# Side-chain chemistry at a minibinder interface with the bacillibactin transport regulator

The site on the bacillibactin transport regulator from Eubacteriales posed a mixed chemical problem. Its helices presented nonpolar side chains among charged ones, while its loops offered backbone hydrogen-bonding groups. A binder had to cover the greasy surface without stranding the polar groups away from water.

Target sequence, possibly one domain of the protein: MGVSNNIHVSPNYLSALIKKETGASFVDLLTKKRIETARELVLGSAMKMREIAERCGYSDQHYFSYCFKKYCGMSPNAMRQEKESL

Starting sequence of the 93-residue helical minibinder: SEEEELKLLAAVEKLAANTVRQLRNLAKYVNLDMARELYNFAENLVRKYFGIAISIVKSPKIKRKIEEGRKSALKKLREILEEKEREHERRRQ

Folding the sequences together gives this model.
Amino acid sequence: MGVSNNIHVSPNYLSALIKKETGASFVDLLTKKRIETARELVLGSAMKMREIAERCGYSDQHYFSYCFKKYCGMSPNAMRQEKESL
Amino acid sequence: SEEEELKLLAAVEKLAANTVRQLRNLAKYVNLDMARELYNFAENLVRKYFGIAISIVKSPKIKRKIEEGRKSALKKLREILEEKEREHERRRQ
């Protein structure tokens, strides 16, 4: 982008930047950070999934598992089971 | 050009609508601490892009519409957070 090399912003440039932000879910950005913490707890502790979900800001365990699978590629239970099956 | 500025108005309006929708949908699944963090992010996003748009738009009519959209979006975001706060208070009592 030319913003760093330009001291002003055109309406067309700003419109394109906004369209990119509109297409990106702000939920995804914040959720990714929290799921990274959840992954550490899944792999590094014996905490129950309900406890991990609540600690990471989720009041719904099913939704937590959905977000976890979306960002990590598998459910929290599957990830813990896979680690234990080395 | 006015055509470019109208496209910018449409862009910030769509950003606001998507941002409000995302917060409203997520508030159902998260606790109050996460809801506040999502609200802060959403508020900053709206203020950032509407602020830049207001600063570069020359048409007074389009500028007023952008300011009206910002006010409306911020109000909706705050209402979603306030409802979550009331739910939290009910459960404590």

All structures and binding effects described here came from computation, not experiment. A script chose the swaps, and each mutant was built from and compared with the best design so far, called the reference. Swaps always refer to the binder.

## 1. T19V+Q22Y

In the binder's first helix, T19 rested on target F26, while Q22 hydrogen-bonded to target S25 and touched F26 and V27. With both swaps engineered in, the target was predicted to find the binder a tighter partner, and this mutant became the reference.

V19 still met target F26, and Y22 lay against target G23, A24 and F26. Binder D33 also gained a salt bridge to target R34. A less polar surround for F26 may have helped, although this comparison could not separate the swaps.

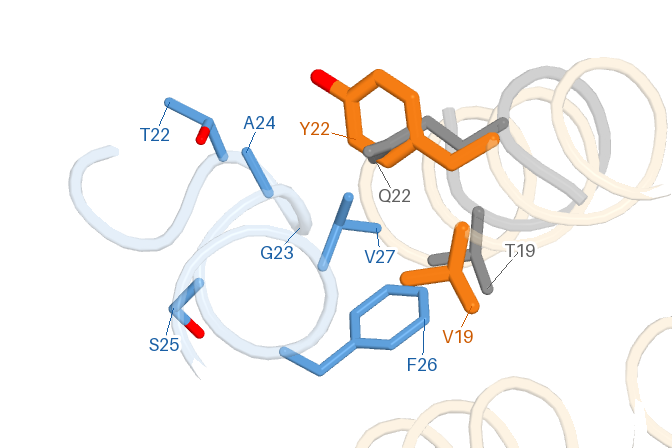
T19V+Q22Y near target G23, A24, S25 and F26, with old side chains in gray, new ones in orange and target residues in blue. Throughout, dashed lines are the polar contacts of just the one model drawn; the text goes by what most predictions agree on, which may be fewer bonds.

## 2. A11L+G51E

Binder A11 sat against target S15 and I18, whereas G51, in the second helix, had no lasting target contact. Judged against the reference, the mutant's predicted hold was far looser.

No reliable bound arrangement emerged. Leucine may have overfilled a space suited to a methyl group, but an effect of G51E could not be excluded.

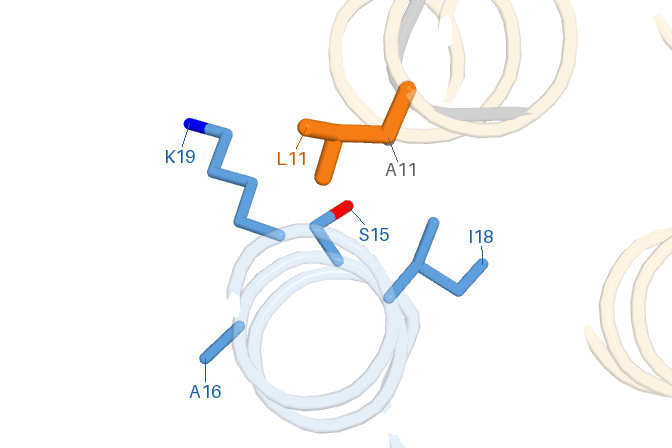
A11L superimposed on the reference pose, near target S15, I18 and K19.

## 3. Y22Q

Binder Y22 covered target G23, A24 and F26. When introduced alone, the swap back to glutamine greatly impaired predicted binding.

Q22 recovered its hydrogen bond to target S25 and touched F26 and V27, while contacts of binder E5 with target P11 and binder L15 with target E21 disappeared. Among these particular neighbours, the broad ring was apparently worth more than the hydrogen bond.

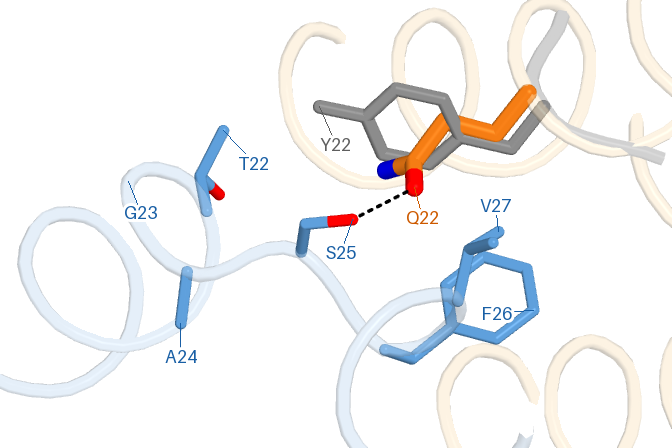
Y22Q beside the target stretch from T22 to V27.

## 4. M34K+R70L

M34, in the binder's second helix, nestled among target L30, R34, G57 and Y58; R70, in its third, made no persistent contact. Together the swaps were predicted to be highly detrimental to binding.

The mutant could not be placed with confidence. Lysine would have brought a positive charge into a partly nonpolar niche beside target R34, a plausible cause, though R70L was not tested separately.

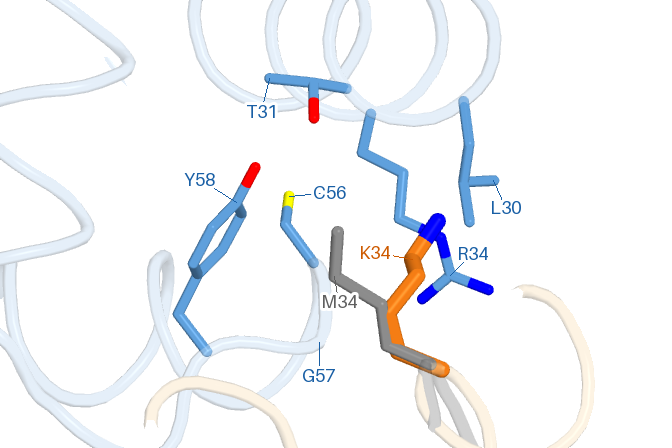
M34K overlaid on the reference pose, among target L30, R34, G57 and Y58.

## 5. R47Y+Y49I

On the binder's second helix, Y49 leaned on target I18 and E21, and R47 had no regular target partner. These swaps probably left the binder holding the target much less tightly.

The modelled complex was poorly defined. A short, branched isoleucine may have failed to span the surface that tyrosine reached, with R47Y possibly adding to the cost.

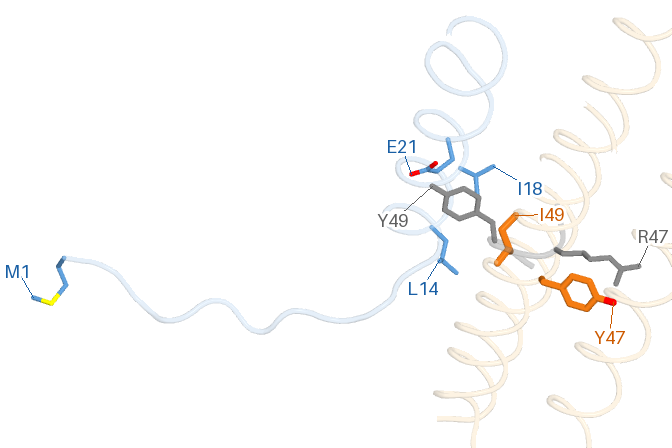
R47Y+Y49I with target M1, L14, I18 and E21.

## 6. E5Y+L26W

Toward opposite ends of the binder's first helix, E5 touched target P11 and L26 met target V27 and Y63. Once the binder took on both swaps, its predicted engagement was severely impaired.

No trustworthy pose was available to explain this. The bulky indole might have crowded target V27 and Y63, but either new ring could have been responsible.

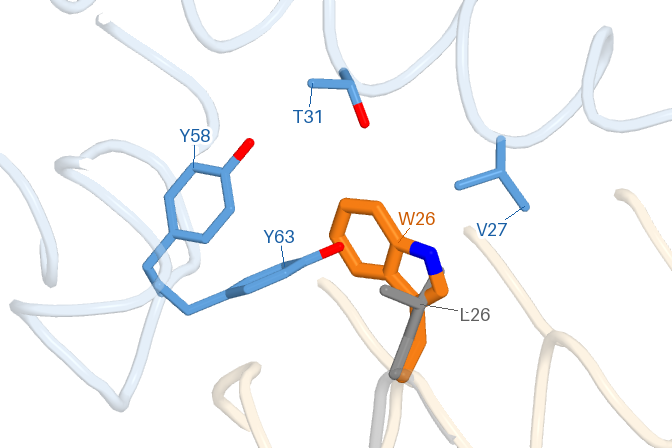
L26W near target V27, T31, Y58 and Y63.

## 7. L8F

Binder L8, in the first helix, contacted target P11 and L14, and its backbone hydrogen-bonded to target S15. With phenylalanine there, the target was expected to find the binder a much looser partner.

F8 reached target V9 and S10 as well as P11 and L14. However, the S15 bond vanished, binder E4 left target N12, and binder E5 left target P11. The ring seemingly displaced the start of the helix, at a cost that new contacts elsewhere did not repay.

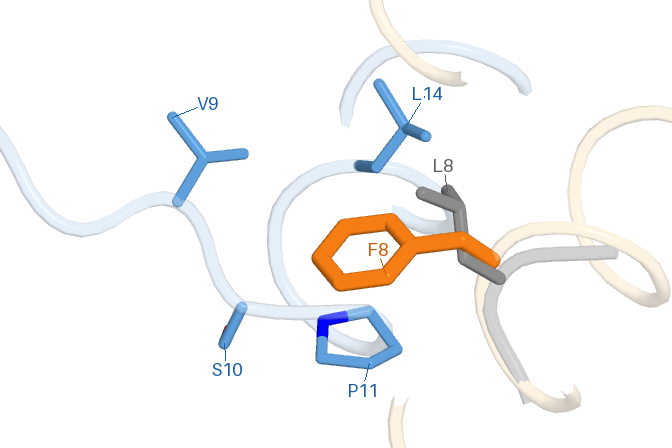
L8F near target V9, S10, P11 and L14, with the earlier binder superimposed on the new pose.

## 8. R47Y+K84E

Binder R47 lacked a stable contact, and K84, in the third helix, only grazed target S59. Relative to the reference, this mutant's computed hold was looser.

Neither new residue engaged the target steadily. Binder N31 lost its hydrogen bond to target E54, while packing was added at target F26 and L30. These indirect changes did not clearly explain the decline.

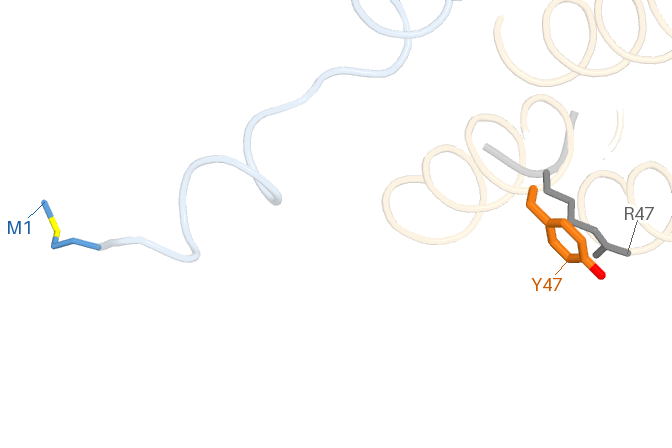
R47Y shown with target M1.

## 9. E4A+L26F

Binder E4 hydrogen-bonded to target N12, and L26 lay against target V27 and Y63. Introduced together, the swaps sharply impaired modelled binding.

A4 only brushed the target, whereas F26 in the binder kept leucine's partners. More distant links broke, including binder N31 to target E54 and binder D33 to target R34. The larger ring may have shifted the binder's seating, although its share of the loss was not isolated.

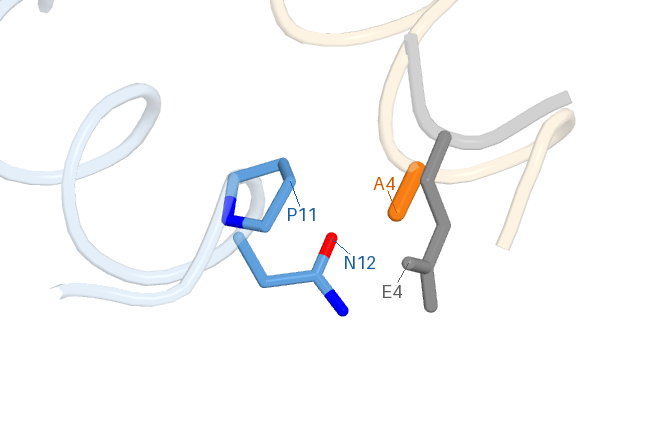
E4A beside target P11 and N12.

## 10. A11T+D33E

Binder A11 faced target S15 and I18, and D33 formed a salt bridge with target R34. Applied to the reference, the pair was predicted to be very harmful to binding.

T11 additionally reached target K19, but E33 made no steady contact, and the backbone of binder L8 lost its bond to target S15. Crowding by the branched threonine, loss of the salt bridge despite a conserved charge, or both could have accounted for this.

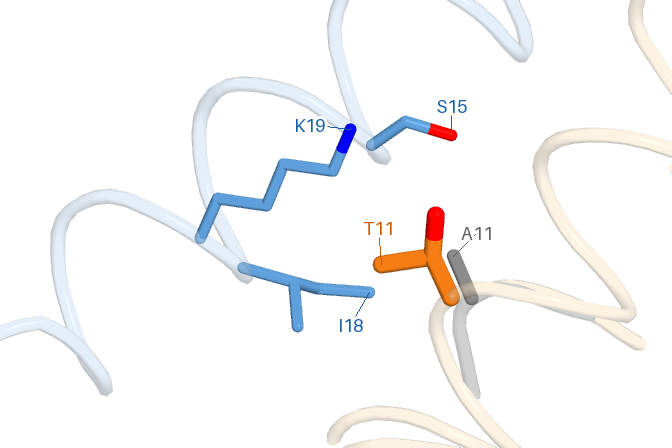
A11T against target S15, I18 and K19.

## 11. V12M+I56D

Binder V12 scarcely reached target I18, while I56, in the second helix, covered target V9, P11 and L14. The swaps probably left binding far weaker.

The calculation found no dependable placement. Burying aspartate against this nonpolar patch would strip water from a charge without compensation, making I56D the likelier, though unproven, cause.

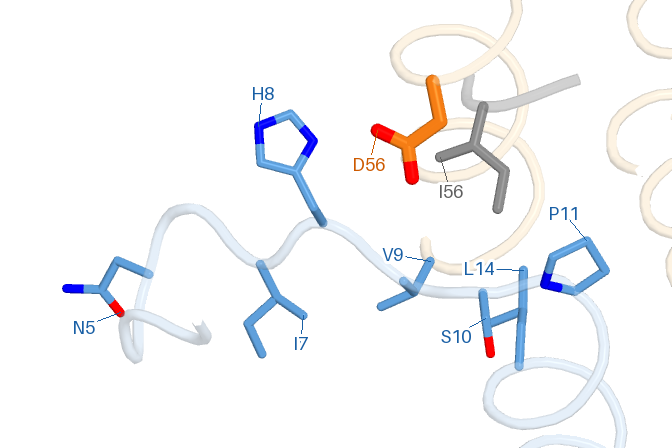
I56D facing target V9, P11 and L14.

## 12. L38K+R47I

In the binder's second helix, L38 contacted target F26, V27 and L30, while R47 had no consistent contact. With both swaps adopted, engagement was likely to be greatly impaired.

The bound geometry remained uncertain. Lysine's charge was presumably ill suited to those hydrophobic neighbours, though R47I may also have mattered.

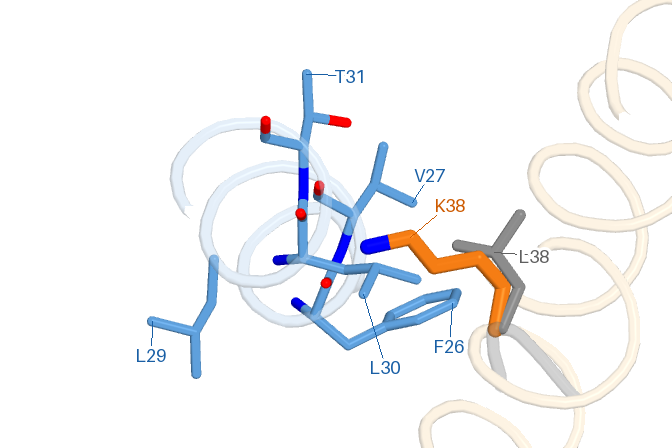
L38K laid over the reference pose, near target F26, V27 and L30.

## 13. L26G+Y29S

Binder L26 touched target V27 and Y63. Binder Y29 rested on target D60 and Y63 and made backbone hydrogen bonds with target S59 and D60. With both side chains cut back, the target was predicted to find the binder a far looser partner.

No convincing complex resulted. The swaps removed much of the surface that had covered target Y63, and glycine may also have frayed the helix that positioned those backbone bonds.

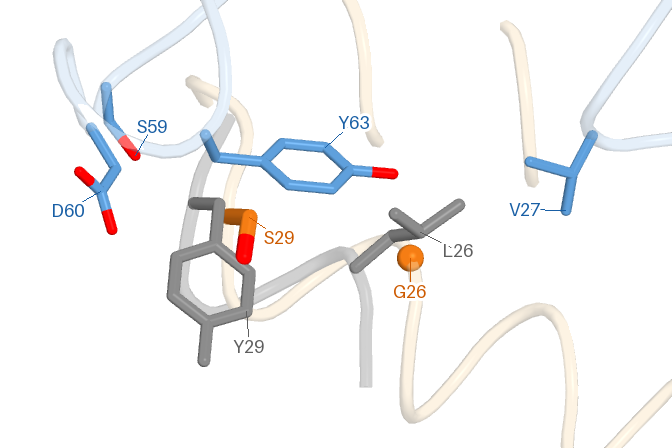
L26G+Y29S near target V27, S59, D60 and Y63.

## 14. E37Q

E37, in the binder's second helix, lay on target L30 and formed a salt bridge with target R34. Compared with the reference, the mutant's modelled grip was much looser.

Its position on the target could not be established. Because glutamine keeps nearly the same shape without the charge, the result suggested that electrostatic pairing with target R34 was important.

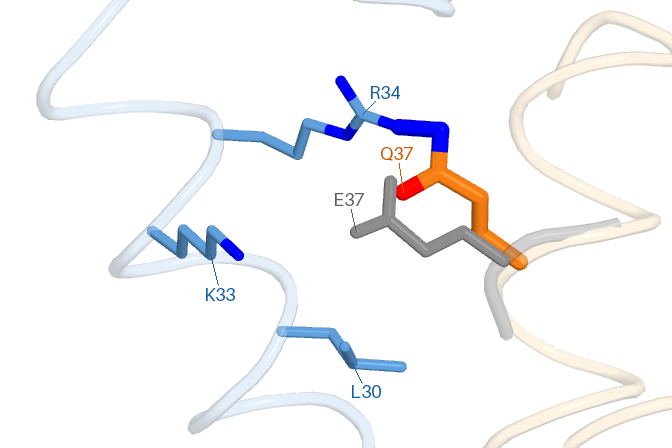
E37Q beside target L30, K33 and R34.

## 15. F41M

Binder F41, a helical turn beyond E37, touched target F26. Introducing methionine improved predicted binding, and the mutant became the new reference.

M41 contacted both target F26 and L30, and binder Y49 regained contact with target L14. A flexible, unbranched chain probably followed this nonpolar surface better than a rigid ring.

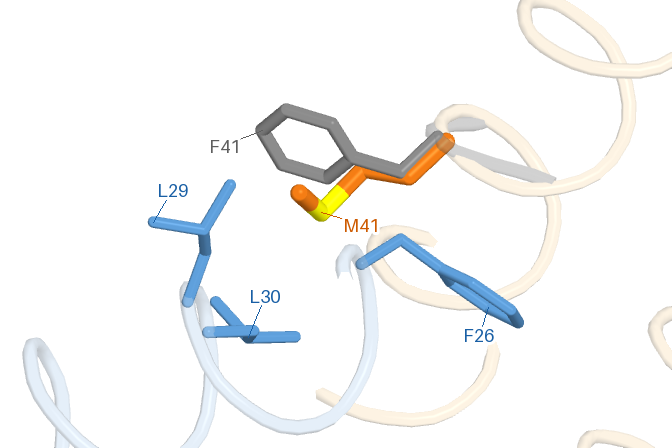
F41M against target F26, L29 and L30.

## 16. M41I

The binder's newly installed M41 spanned target F26 and L30. Replacing it with isoleucine was predicted to be detrimental to binding.

I41 kept both partners, but binder L38 lost contact with target V27. Hydrophobicity alone thus appeared insufficient, and branching near the backbone may have disturbed the neighbouring fit.

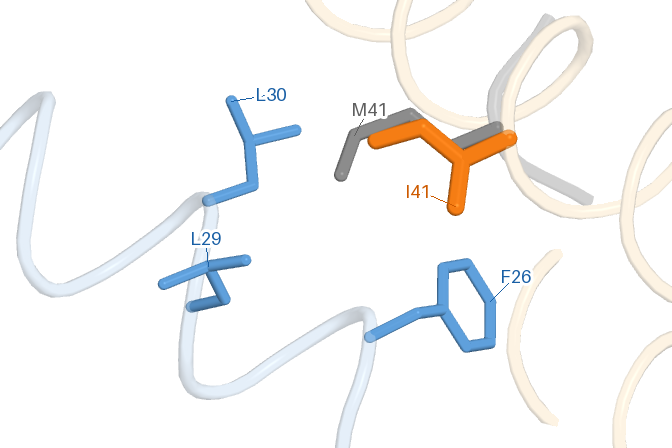
M41I against target F26, L29 and L30.

## 17. E4Q

Near the binder's amino terminus, E4 touched and hydrogen-bonded to target N12. Glutamine probably left the binder holding on about as tightly, and the reference was retained.

Q4 rested on target P11 and N12 without the hydrogen bond, and the bond from the binder's L8 backbone to target S15 also lapsed. Neither those bonds nor the charge seemed essential here.

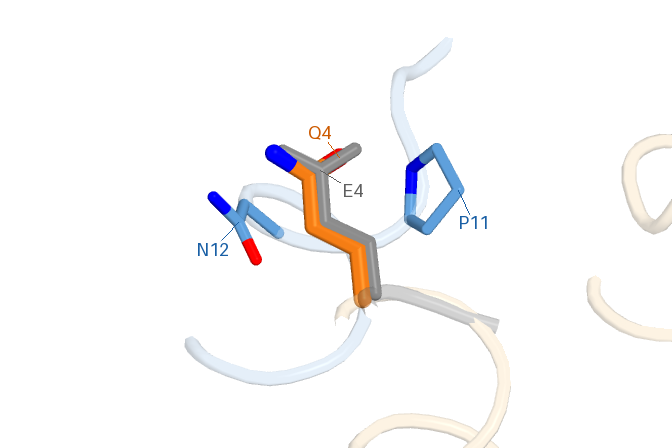
E4Q beside target P11 and N12.

## 18. A11Y+A42S

Binder A11 adjoined target S15 and I18, and A42, in the second helix, adjoined target F26. When the binder took on these swaps, its expected engagement was heavily impaired.

Y11 extended to target K19, S42 only skimmed target F26, and binder Y22 lost that same ring. Every enlargement of A11 had now accompanied a large decline, suggesting limited room, although each came with another swap. Here serine's polarity could also have contributed.

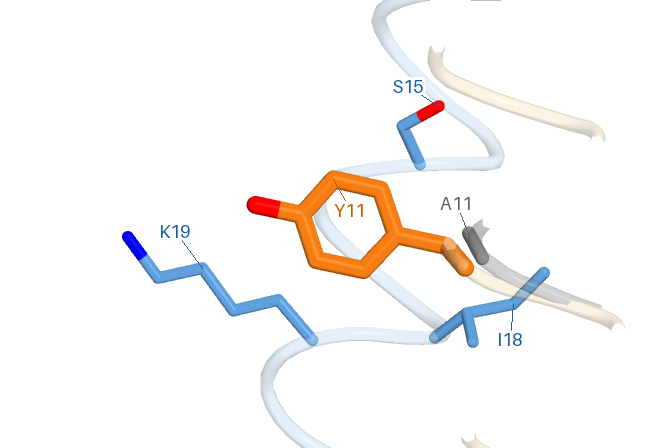
A11Y near target S15, I18 and K19.

## 19. Y22Q+L38A

Binder Y22 lay over target G23, A24 and F26, and L38 met target F26, V27 and L30. With both swaps engineered in, the target was predicted to find the binder a tighter partner, and the mutant became the reference.

Q22 hydrogen-bonded to target S25 and now also to the backbone of target F26 and V27, while A38 made only glancing contact. Y22Q alone had fared far worse in mutant 3, so trimming L38 may have let glutamine approach the target backbone. However, F41M had also been added since then, and L38A was never tested alone.

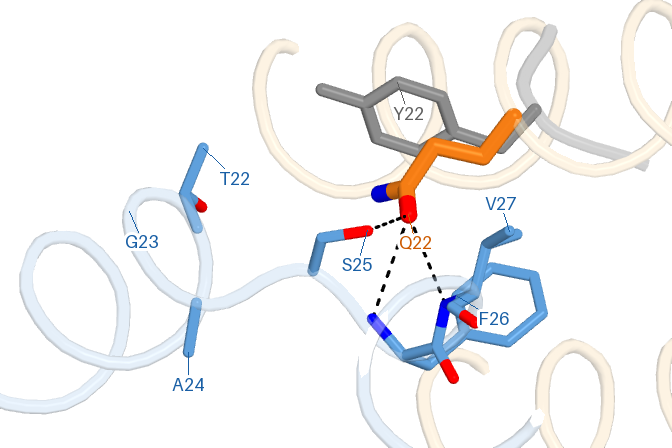
Y22Q beside target S25, F26 and V27.

## What the predictions favored

The best design overall was mutant 19, which carried T19V+L38A+F41M, with Q22 restored. It had a confidently modelled interface and was predicted to bind far better than the starting design.

Final sequence: SEEEELKLLAAVEKLAANVVRQLRNLAKYVNLDMAREAYNMAENLVRKYFGIAISIVKSPKIKRKIEEGRKSALKKLREILEEKEREHERRRQ

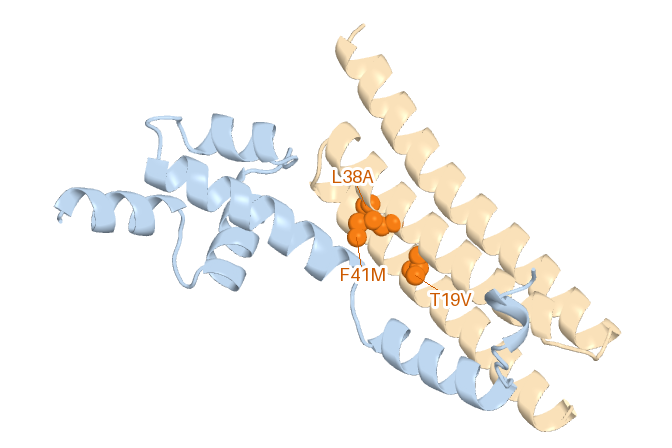
The final complex, with the target in pale blue, the binder in pale orange and side chains that differ from the start as orange spheres.

Around target F26 and L30, the predictions favored a nonpolar binder surface formed by V19, M41, A42 and L45, with methionine preferred to phenylalanine or isoleucine at position 41. Binder positions 22 and 38 were best considered together: tyrosine suited the design containing L38 and F41, whereas glutamine reached the target backbone alongside A38 and M41.

Along the target surface from V9 to E21, the favored binder kept leucine at 8, a small residue at 11, tyrosine at 49 and a hydrophobic residue at 56, while position 4 tolerated loss of its charge. At the other end, it kept L26 and Y29 for packing, the backbone from 29 to 31 for hydrogen bonds to the target loop, and M34 beside target Y58. Acidic D33 and E37 paired with target R34. Of these retained residues, L8 and E37 had the firmest support, since the evidence for the others came from paired swaps or contacts alone.

The predictions argued against added bulk at binder positions 8, 11 and 26, charges at 34, 38 and 56, joint truncation of 26 and 29, and neutralization of E37. They favored side chains that fitted together on the target over those that merely touched more of it.